The target is immunity protein 8 of a polymorphic toxin system from Asanoa.

Target sequence: MMTLIAADGARTEDPDPATIATALRALTIENWFVILEENDDTFMQVAVKPDWFALERRAGGDETHVGAEVATIDEIIEAFQAYARQDPDWISRFTWARVRL

Starting antibody Fv, with heavy (HC) and light (LC) chains each numbered sequentially: VH: QVQLVQSGAEVKKPGASVKVSCKASGYTFTRHLIHWVRQAPGQGLEWVGWISPNTGLTFYAQKFRGRVTMTRDTSISTAYMELSRLRSDDTAVYYCARDGEDRYVDALLYWGRGTLVTVSS VL: QAVLTQPPSVSGAPGQRVTISCTGSSSNKAMRLIFHWYQQLPGTAPKLLIYGKNNRPSGVPDRFSGSKSGTSASLAITGLQAEDEADYYCQSEQYLSPYIVFGGGTQLTVL

Predicted starting complex, target first:
């Protein structure tokens, strides 16, 4: 079971590919994040920055939490849709670095 | 040696506008946000907003939307904040500040010395 | 926007340890809160002291430290010195959000 969460408060359980794409294309500086989570410690998320997207993933704890700088929303849509169908192909598409919180 | 050099003190009447400048040096101006923060006499810090010098995108605290305009001129590495329809409670020191090296957080690492704006009838 | 609550003042003797609290509330649980700390000496601009959980910019002594629990953060100052007498501000943001907010500030007096 996965939940799609947006900054505007929208929540969708087990979102279909079209719902995922719609939520991600609605990102703006005012509606600035989307999260697709299995639980509090296992998720993919994206946030809007002034000229890039902050794509992050976490799989069980702080040691797994990494981020990538992504230029286009289309790459992010493809990754979220793959994550939702439990296809790990999206992991190798990005250059990941530790996120220091 | 990052520096943010701000324009001098201003005295204004209610209803006027003020434009404060912040000239940056010691780093690539387009790679970091510029934030504006004000502090009324004897009071705390209040965030006004930020500008991305790279894109010109701005984001303002809700209290200031409709009265503040932030701009920049990349050819002289200078950011500007203009506040219109001034009131006496806009009297404050206005700081510009640059974000830090960590792109995932908005910590304000370098600060200008501040520009006192006094609004008096 | 979140409201950040700090005590208006704290005091300590030279050599002692003091802590300054910063308590926020969040209406959005999807993104965690991140806290930063600033020192403001009289007549000067604020200076970044701690960012995130406990990261110190270059030149900040290790007797300044930060901690976080849920929607609260603390700044600890050990080995208190007369020159630490200043105002201290917390700043909070939801992680990656475009918004920031400052606490009301805490005046530290060294007795």
């Amino acid at each position: 079971m996965m939940t799609l969460i947006a900054a505007d408060g929208a929540r969708t359980e087990d979102p279909d590919p079209a719902t995922i794409a719609t939520a991600l294309r609605a990102l703006t500086i005012e509606n600035w994040f989307v999260i697709l989570e299995e639980n509090d410690d296992t998720f993919m998320q994206v946030a809007v920055k002034p000229d890039w997207f902050a794509l992050e993933r976490r799989a069980g704890g702080d040691e797994t939490h990494v981020g990538a700088e992504v230029a286009t929303i289309d790459e992010i849509i493809e990754a979220f849709q793959a994550y939702a169908r439990q296809d790990p192909d999206w992991i190798s598409r990005f250059t990941w670095a530790r996120v220091r919180l | 040696q990052v520096q943010l050099v701000q324009s001098g003190a201003e005295v204004k009447k209610p209803g006027a506008s003020v434009k404060v400048s912040c000239k940056a040096s010691g780093y690539t101006f387009t790679r970091h946000l510029i934030h504006w923060v004000r502090q009324a006499p004897g009071q705390g810090l209040e965030w006004v907003g930020w500008i991305s010098p790279n894109t010109g995108l701005t984001f303002y605290a809700q209290k200031f939307r409709g009265r503040v305009t932030m701009t920049r001129d990349t050819s002289i590495s200078t950011a500007y904040m203009e506040l219109s329809r001034l009131r006496s409670d806009d009297t404050a020191v206005y700081y510009c500040a640059r974000d830090g090296e960590d792109r995932y957080v908005d910590a304000l690492l370098y600060w200008g010395r501040g520009t006192l704006v006094t609004v008096s009838s | 926007q979140a409201v950040l609550t700090q005590p208006p003042s704290v005091s300590g003797a030279p050599g002692q340890r003091v802590t300054i609290s910063c308590t926020g509330s969040s209406s959005n649980k999807a993104m965690r809160l991140i806290f930063h700390w600033y020192q403001q000496l009289p007549g000067t601009a604020p200076k970044l002291l701690i960012y995130g959980k406990n990261n110190r910019p270059s030149g900040v002594p290790d007797r300044f430290s930060g901690s976080k629990s849920g929607t609260s953060a603390s700044l600890a100052i050990t080995g208190l010195q007369a020159e630490d007498e200043a105002d201290y501000y917390c700043q909070s943001e939801q992680y990656l959000s475009p918004y920031i907010v400052f606490g009301g500030g805490t005046q530290l007096t060294v007795l």

All structures and effects on binding were computed, and none was tested experimentally.

The first mutant, with proline in place of HC Ser52 in CDR-H2, was predicted to be severely damaging. Serine had rested against target Pro50. Proline may have distorted the loop by restricting its backbone, but the mutant could not be placed reliably on the target.

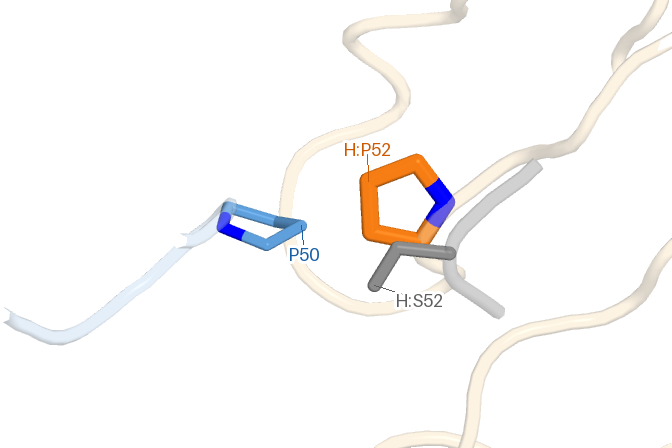
Proline in place of HC Ser52 near target Pro50, with the old side chain gray, the new one orange and the target blue. Here and below, any dashes link polar atoms that lie close in one sampled model; the text goes by what most predictions agree on, which may be fewer bonds.

Tyrosines in place of HC Ser52 and Phe59, with methionine in place of LC Ser97, were predicted to be tolerated, and the parent (the best design so far) stayed. HC Tyr52 added a hydrogen bond to target Asp51, while HC Tyr59 kept target Ile29 but lost Glu30. LC Met97 lay against target Trp32, as serine had. Gains and losses may have cancelled.

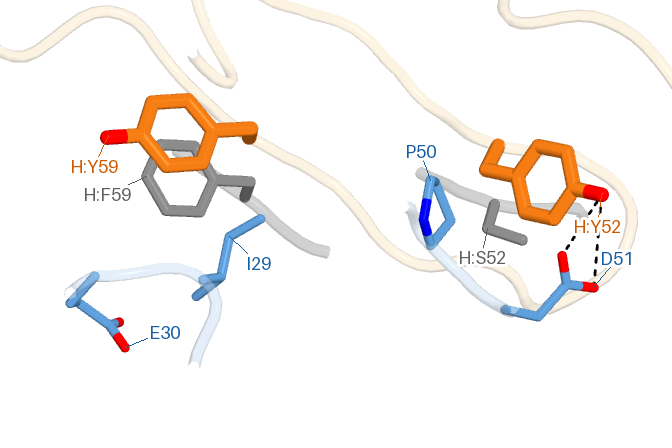
Tyrosines in place of HC Ser52 and Phe59, with target Ile29, Glu30, Pro50 and Asp51.

Arginine in place of HC Tyr104 in CDR-H3 was predicted to be advantageous, and this mutant became the parent. Tyrosine had packed against target Trp52, Glu56 and Val99. Arginine instead formed a salt bridge with Glu56, made a backbone hydrogen bond with Lys49 and touched Leu101. Giving the target's carboxylate a positive partner probably explained the gain.

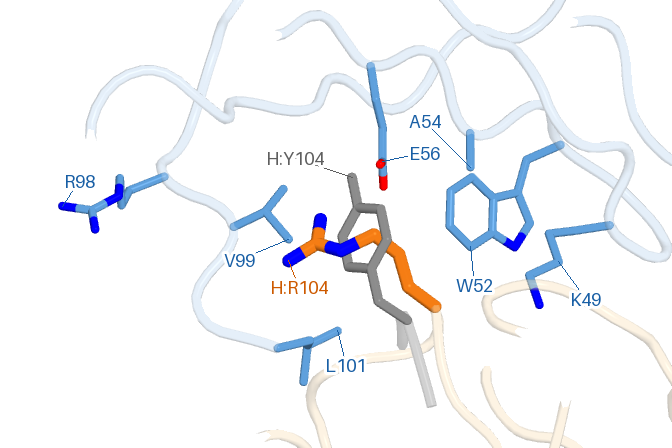
Arginine in place of HC Tyr104, with target Lys49, Trp52, Glu56 and Leu101.

Tyrosine in place of HC Trp50, glutamate in place of HC Phe59 and tryptophan in place of LC Tyr95 were together predicted to be damaging. In CDR-L3, Trp95 reached more of the target, including Phe33 and Ala47. In CDR-H2, however, the smaller Tyr50 lost target Ile29, and Glu59 brought a negative charge near target Glu30, costs that may have outweighed the new packing.

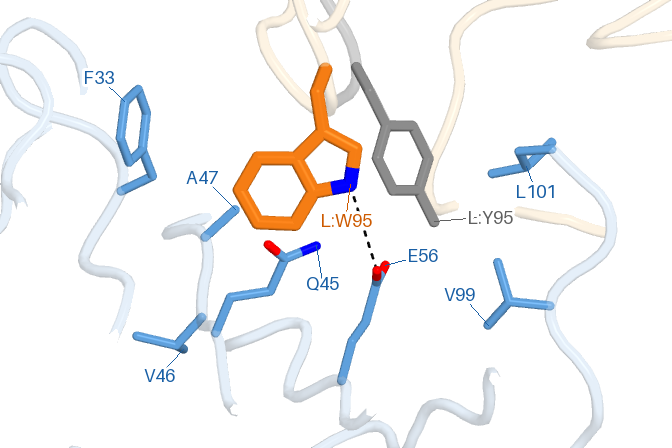
Tryptophan in place of LC Tyr95, with target Phe33, Gln45, Ala47 and Glu56.

A mutant with lysine in place of LC Arg32, tyrosine in place of LC Leu96 and isoleucine in place of LC Ser97 was predicted to be tolerated, leaving the parent unchanged. Lysine lost arginine's hydrogen bond to the target's Leu101 backbone and sat near its like-charged Arg58. Tyrosine traded target Ala54 and Lys49 for Glu56 and Leu101, while isoleucine still met Trp32.

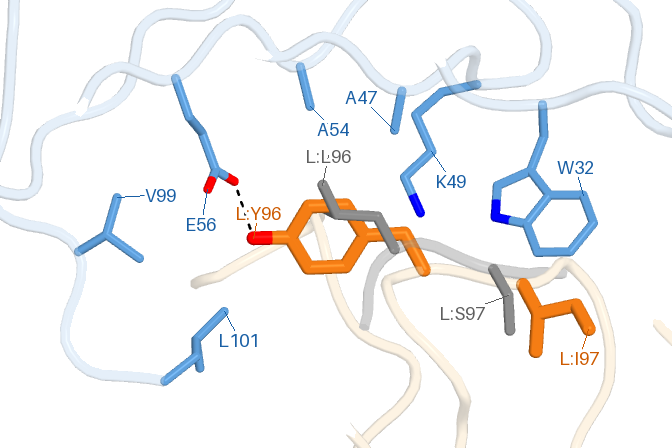
Tyrosine and isoleucine in place of LC Leu96 and Ser97, with target Trp32, Ala47 and Glu56.

Histidine in place of HC Leu33, glutamine in place of HC Ser52 and aspartate in place of LC Met31 were predicted to be highly damaging. Both HC positions still touched target Pro50. In CDR-L1, methionine had covered target Trp32, Phe33, Ile35 and Gln45, whereas aspartate found no lasting contact. A short, charged side chain probably suited this largely hydrophobic patch poorly, though the swap was not isolated.

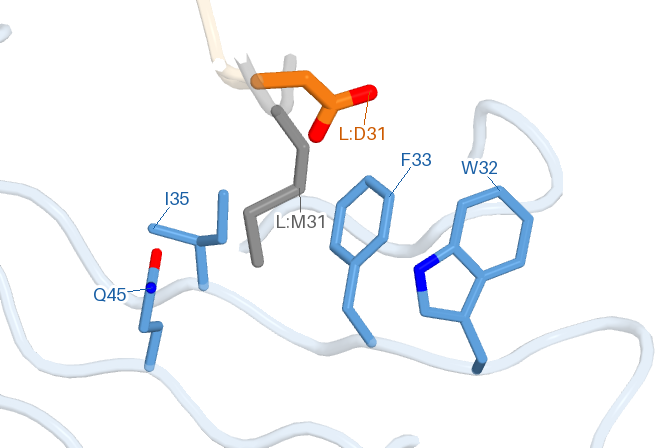
Aspartate in place of LC Met31, with target Trp32, Phe33, Ile35 and Gln45.

The prediction was neutral for proline in place of HC Arg103, glutamate in place of LC Asn55 and arginine in place of LC Tyr95, so none was kept. Proline preserved packing on target Trp52 but gave up salt bridges to Asp51 and Glu69. New bridges, from LC Glu55 in CDR-L2 to target Arg100 and from LC Arg95 to target Glu56, may have compensated.

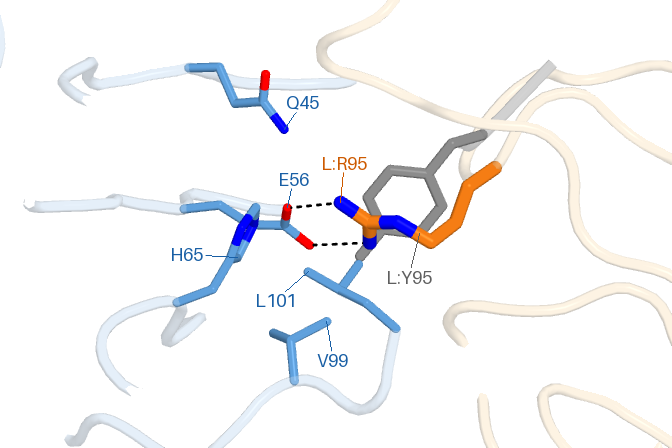
Arginine in place of LC Tyr95, with target Glu56 and Leu101.

Pairing arginine in place of HC Phe59 with asparagine in place of LC Gly52 was predicted to be strongly damaging. Arginine kept target Ile29 but lost the ring's contact with Glu30, while asparagine gained a hydrogen bond to the target's Arg100 backbone. Some packing on target Leu101 and Phe33 also disappeared, but the contacts did not clearly explain so large a drop.

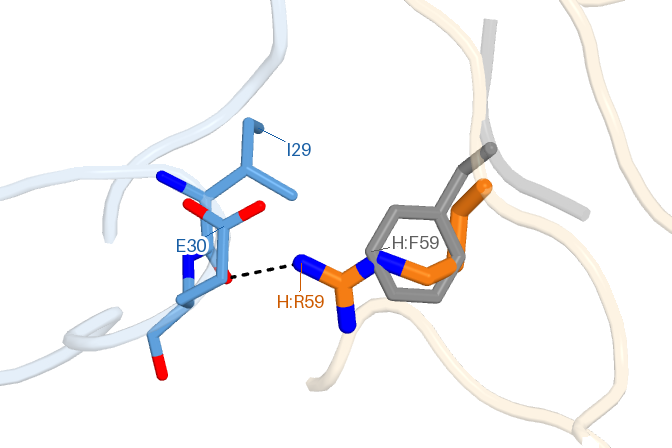
Arginine in place of HC Phe59, with target Ile29 and Glu30.

Lysine in place of HC Phe59, tyrosine in place of LC Asn55 and glycine in place of LC Leu96 were predicted to be tolerated, without displacing the parent. Glycine gave up leucine's packing on target Ala47 and Ala54. Lysine formed a salt bridge with target Glu30, and tyrosine lay against target Arg100 and hydrogen-bonded to its backbone, perhaps making up the loss.

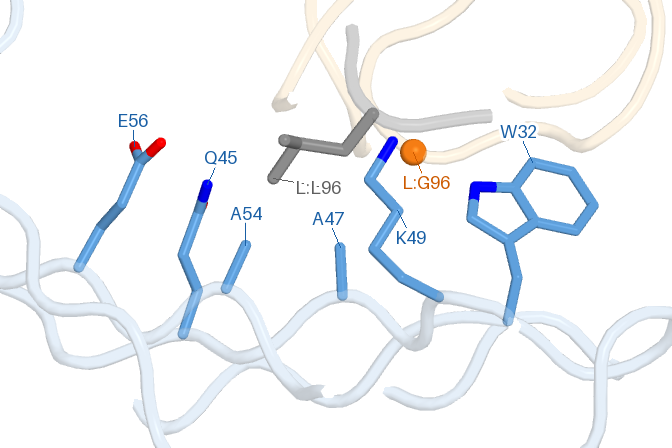
Glycine in place of LC Leu96, with target Ala47, Lys49 and Ala54.

Asparagine in place of HC Thr55 in CDR-H2 was predicted to be neutral and was not retained. Packing against target Asp51 gave way to a hydrogen bond with the Pro50 backbone, apparently an even exchange.

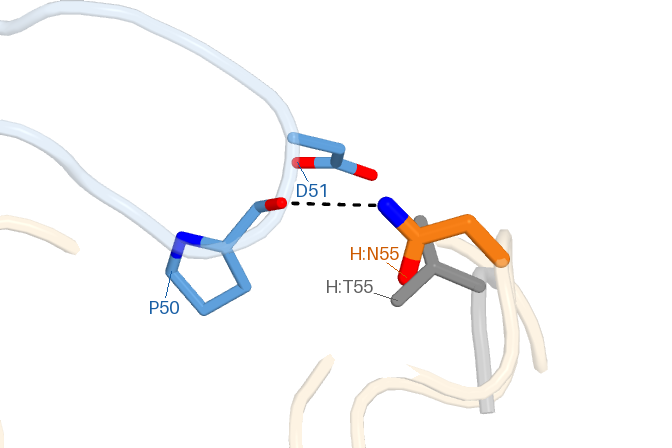
Asparagine in place of HC Thr55, with target Pro50 and Asp51.

A damaging effect was predicted for isoleucine in place of HC Leu33, threonine in place of HC Arg103 and arginine in place of LC Tyr95. LC Arg95 again paired with target Glu56, but isoleucine in CDR-H1 only grazed target Pro50. Threonine lost both of Arg103's salt bridges and, unlike the earlier proline, its packing on target Trp52, which may have contributed.

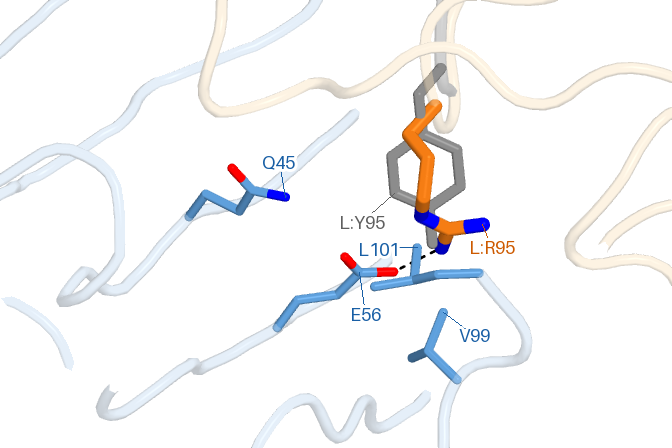
Arginine in place of LC Tyr95, with target Gln45, Glu56, Val99 and Leu101.

Isoleucine in place of HC Leu57, aspartate in place of HC Leu109 and proline in place of LC Arg32 were predicted to be advantageous, and all three entered the parent. Isoleucine kept the contact with target Pro50, and neither residue at HC 109 steadily touched the target. Proline packed against target Leu101 where arginine had hydrogen-bonded to its backbone. It may also have stiffened CDR-L1, but no single swap could be credited.

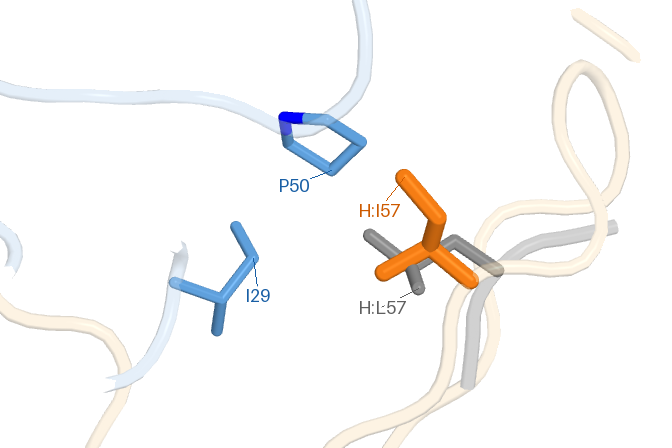
Isoleucine in place of HC Leu57, with target Ile29 and Pro50.

On its own, glycine in place of LC Leu96 was predicted to be severely damaging. The backbone hydrogen bond to target Lys49 survived, but packing on Ala47 and Ala54 vanished, and HC Arg104 lost target Trp52 and Glu56. Leucine probably filled the space above the two small alanines and supported that arginine. Glycine's earlier tolerance may have depended on its companion swaps or the older parent.

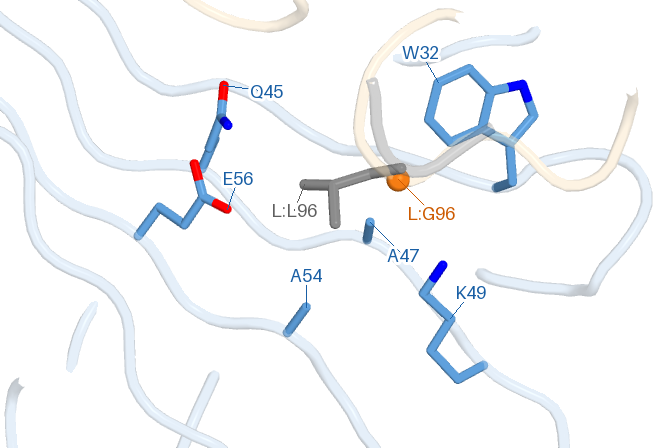
Glycine in place of LC Leu96, with target Ala47, Lys49, Ala54 and Glu56.

Tyrosine in place of HC His32, serine in place of HC Asp106 and valine in place of LC Ile34 were predicted to be tolerated, and the parent stood. Neither HC position had a persistent target contact before or after. The shorter valine no longer reached target Leu101, suggesting that this contact mattered little.

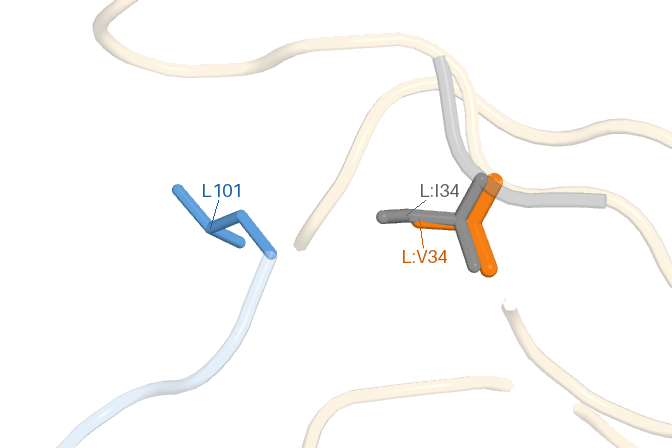
Valine in place of LC Ile34, with target Leu101.

With asparagine in place of HC Arg103, threonine in place of LC Ile34 and isoleucine in place of LC Leu96, the next mutant was predicted to be highly damaging. The original residues had engaged, among others, target Glu69, Leu101 and Ala47, respectively. No dependable model of the complex emerged, so the cause remained unclear.

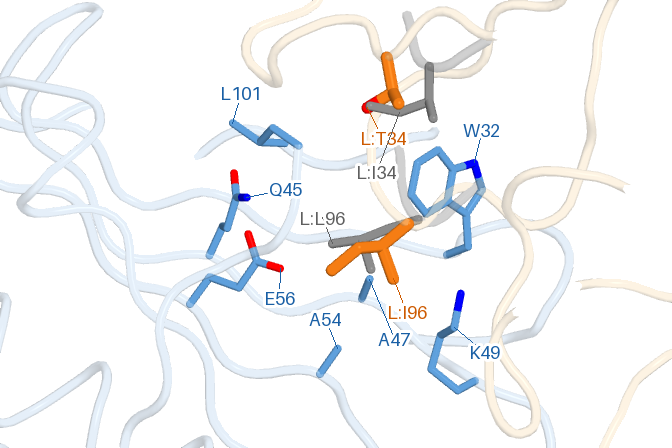
Isoleucine and threonine in place of LC Leu96 and Ile34, with target Ala47, Ala54 and Leu101.

Serine in place of HC Asn54, lysine in place of HC Arg103 and valine in place of LC Pro98 were predicted to be strongly damaging. Serine kept the hydrogen bond to target Asp51. Lysine, despite its charge, reproduced neither of arginine's salt bridges, perhaps because it lacks the broad guanidinium group. Valine lost proline's packing on target Trp32, and HC Arg104 lost its bridge to target Glu56, so the blame may have been shared.

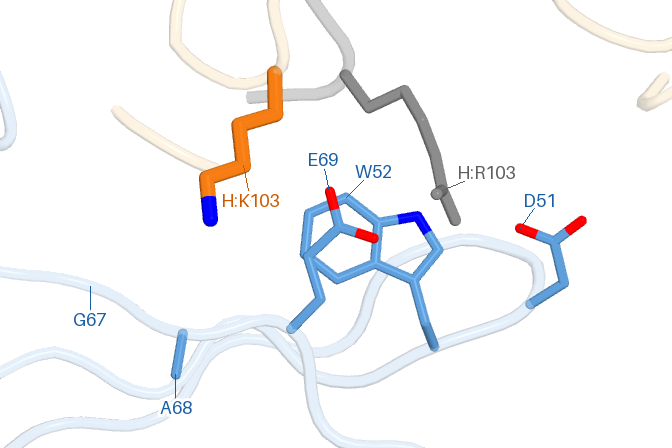
Lysine in place of HC Arg103, with target Asp51, Trp52 and Glu69.

Leucine in place of LC Met31, with glutamine in place of LC Glu93, was predicted to be advantageous, and both swaps were kept. Leucine held target Trp32 and Phe33 and exchanged polar Gln45 for Ile35, plausibly a better hydrophobic match. Glutamine removed a charge from CDR-L3 at a position with no stable target contact. Either swap could have helped.

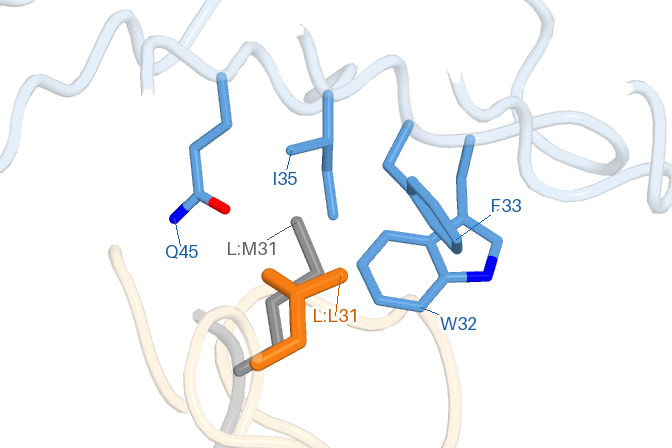
Leucine in place of LC Met31, with target Trp32, Phe33, Ile35 and Gln45.

That mutant was the best overall and was predicted to be far better than the start. It carried HC Ile57, Arg104 and Asp109, and LC Leu31, Pro32 and Gln93.

Final sequence: VH: QVQLVQSGAEVKKPGASVKVSCKASGYTFTRHLIHWVRQAPGQGLEWVGWISPNTGITFYAQKFRGRVTMTRDTSISTAYMELSRLRSDDTAVYYCARDGEDRRVDALDYWGRGTLVTVSS VL: QAVLTQPPSVSGAPGQRVTISCTGSSSNKALPLIFHWYQQLPGTAPKLLIYGKNNRPSGVPDRFSGSKSGTSASLAITGLQAEDEADYYCQSQQYLSPYIVFGGGTQLTVL

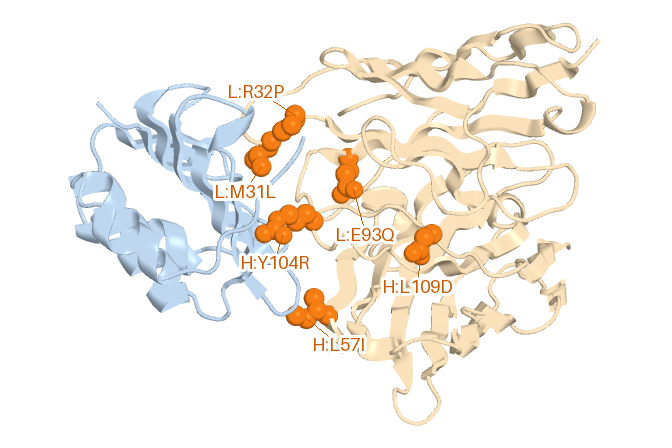
The final complex, with the target pale blue, the binder pale orange and side chains that differ from the start as orange spheres.

The predictions favored arginines in CDR-H3 facing the target's acidic residues: HC Arg104 at Glu56, the only gain traced to a single swap, and HC Arg103 at Asp51 and Glu69, with both resting on target Trp52. They also favored nonpolar packing, with LC Leu31 on target Trp32, Phe33 and Ile35, LC Leu96 over target Ala47 and Ala54, and HC Trp50, Ile57 and Phe59 around target Ile29 and Pro50. LC Pro32 and Tyr95 covered target Leu101, and LC Pro98 met target Trp32.

They disfavored proline at HC 52 and uncompensated glycine at LC 96. Less certainly, since these swaps came in combinations, they argued against aspartate at LC 31, glutamate or arginine at HC 59, and replacements of HC Arg103 that lost both its salt bridges and its packing.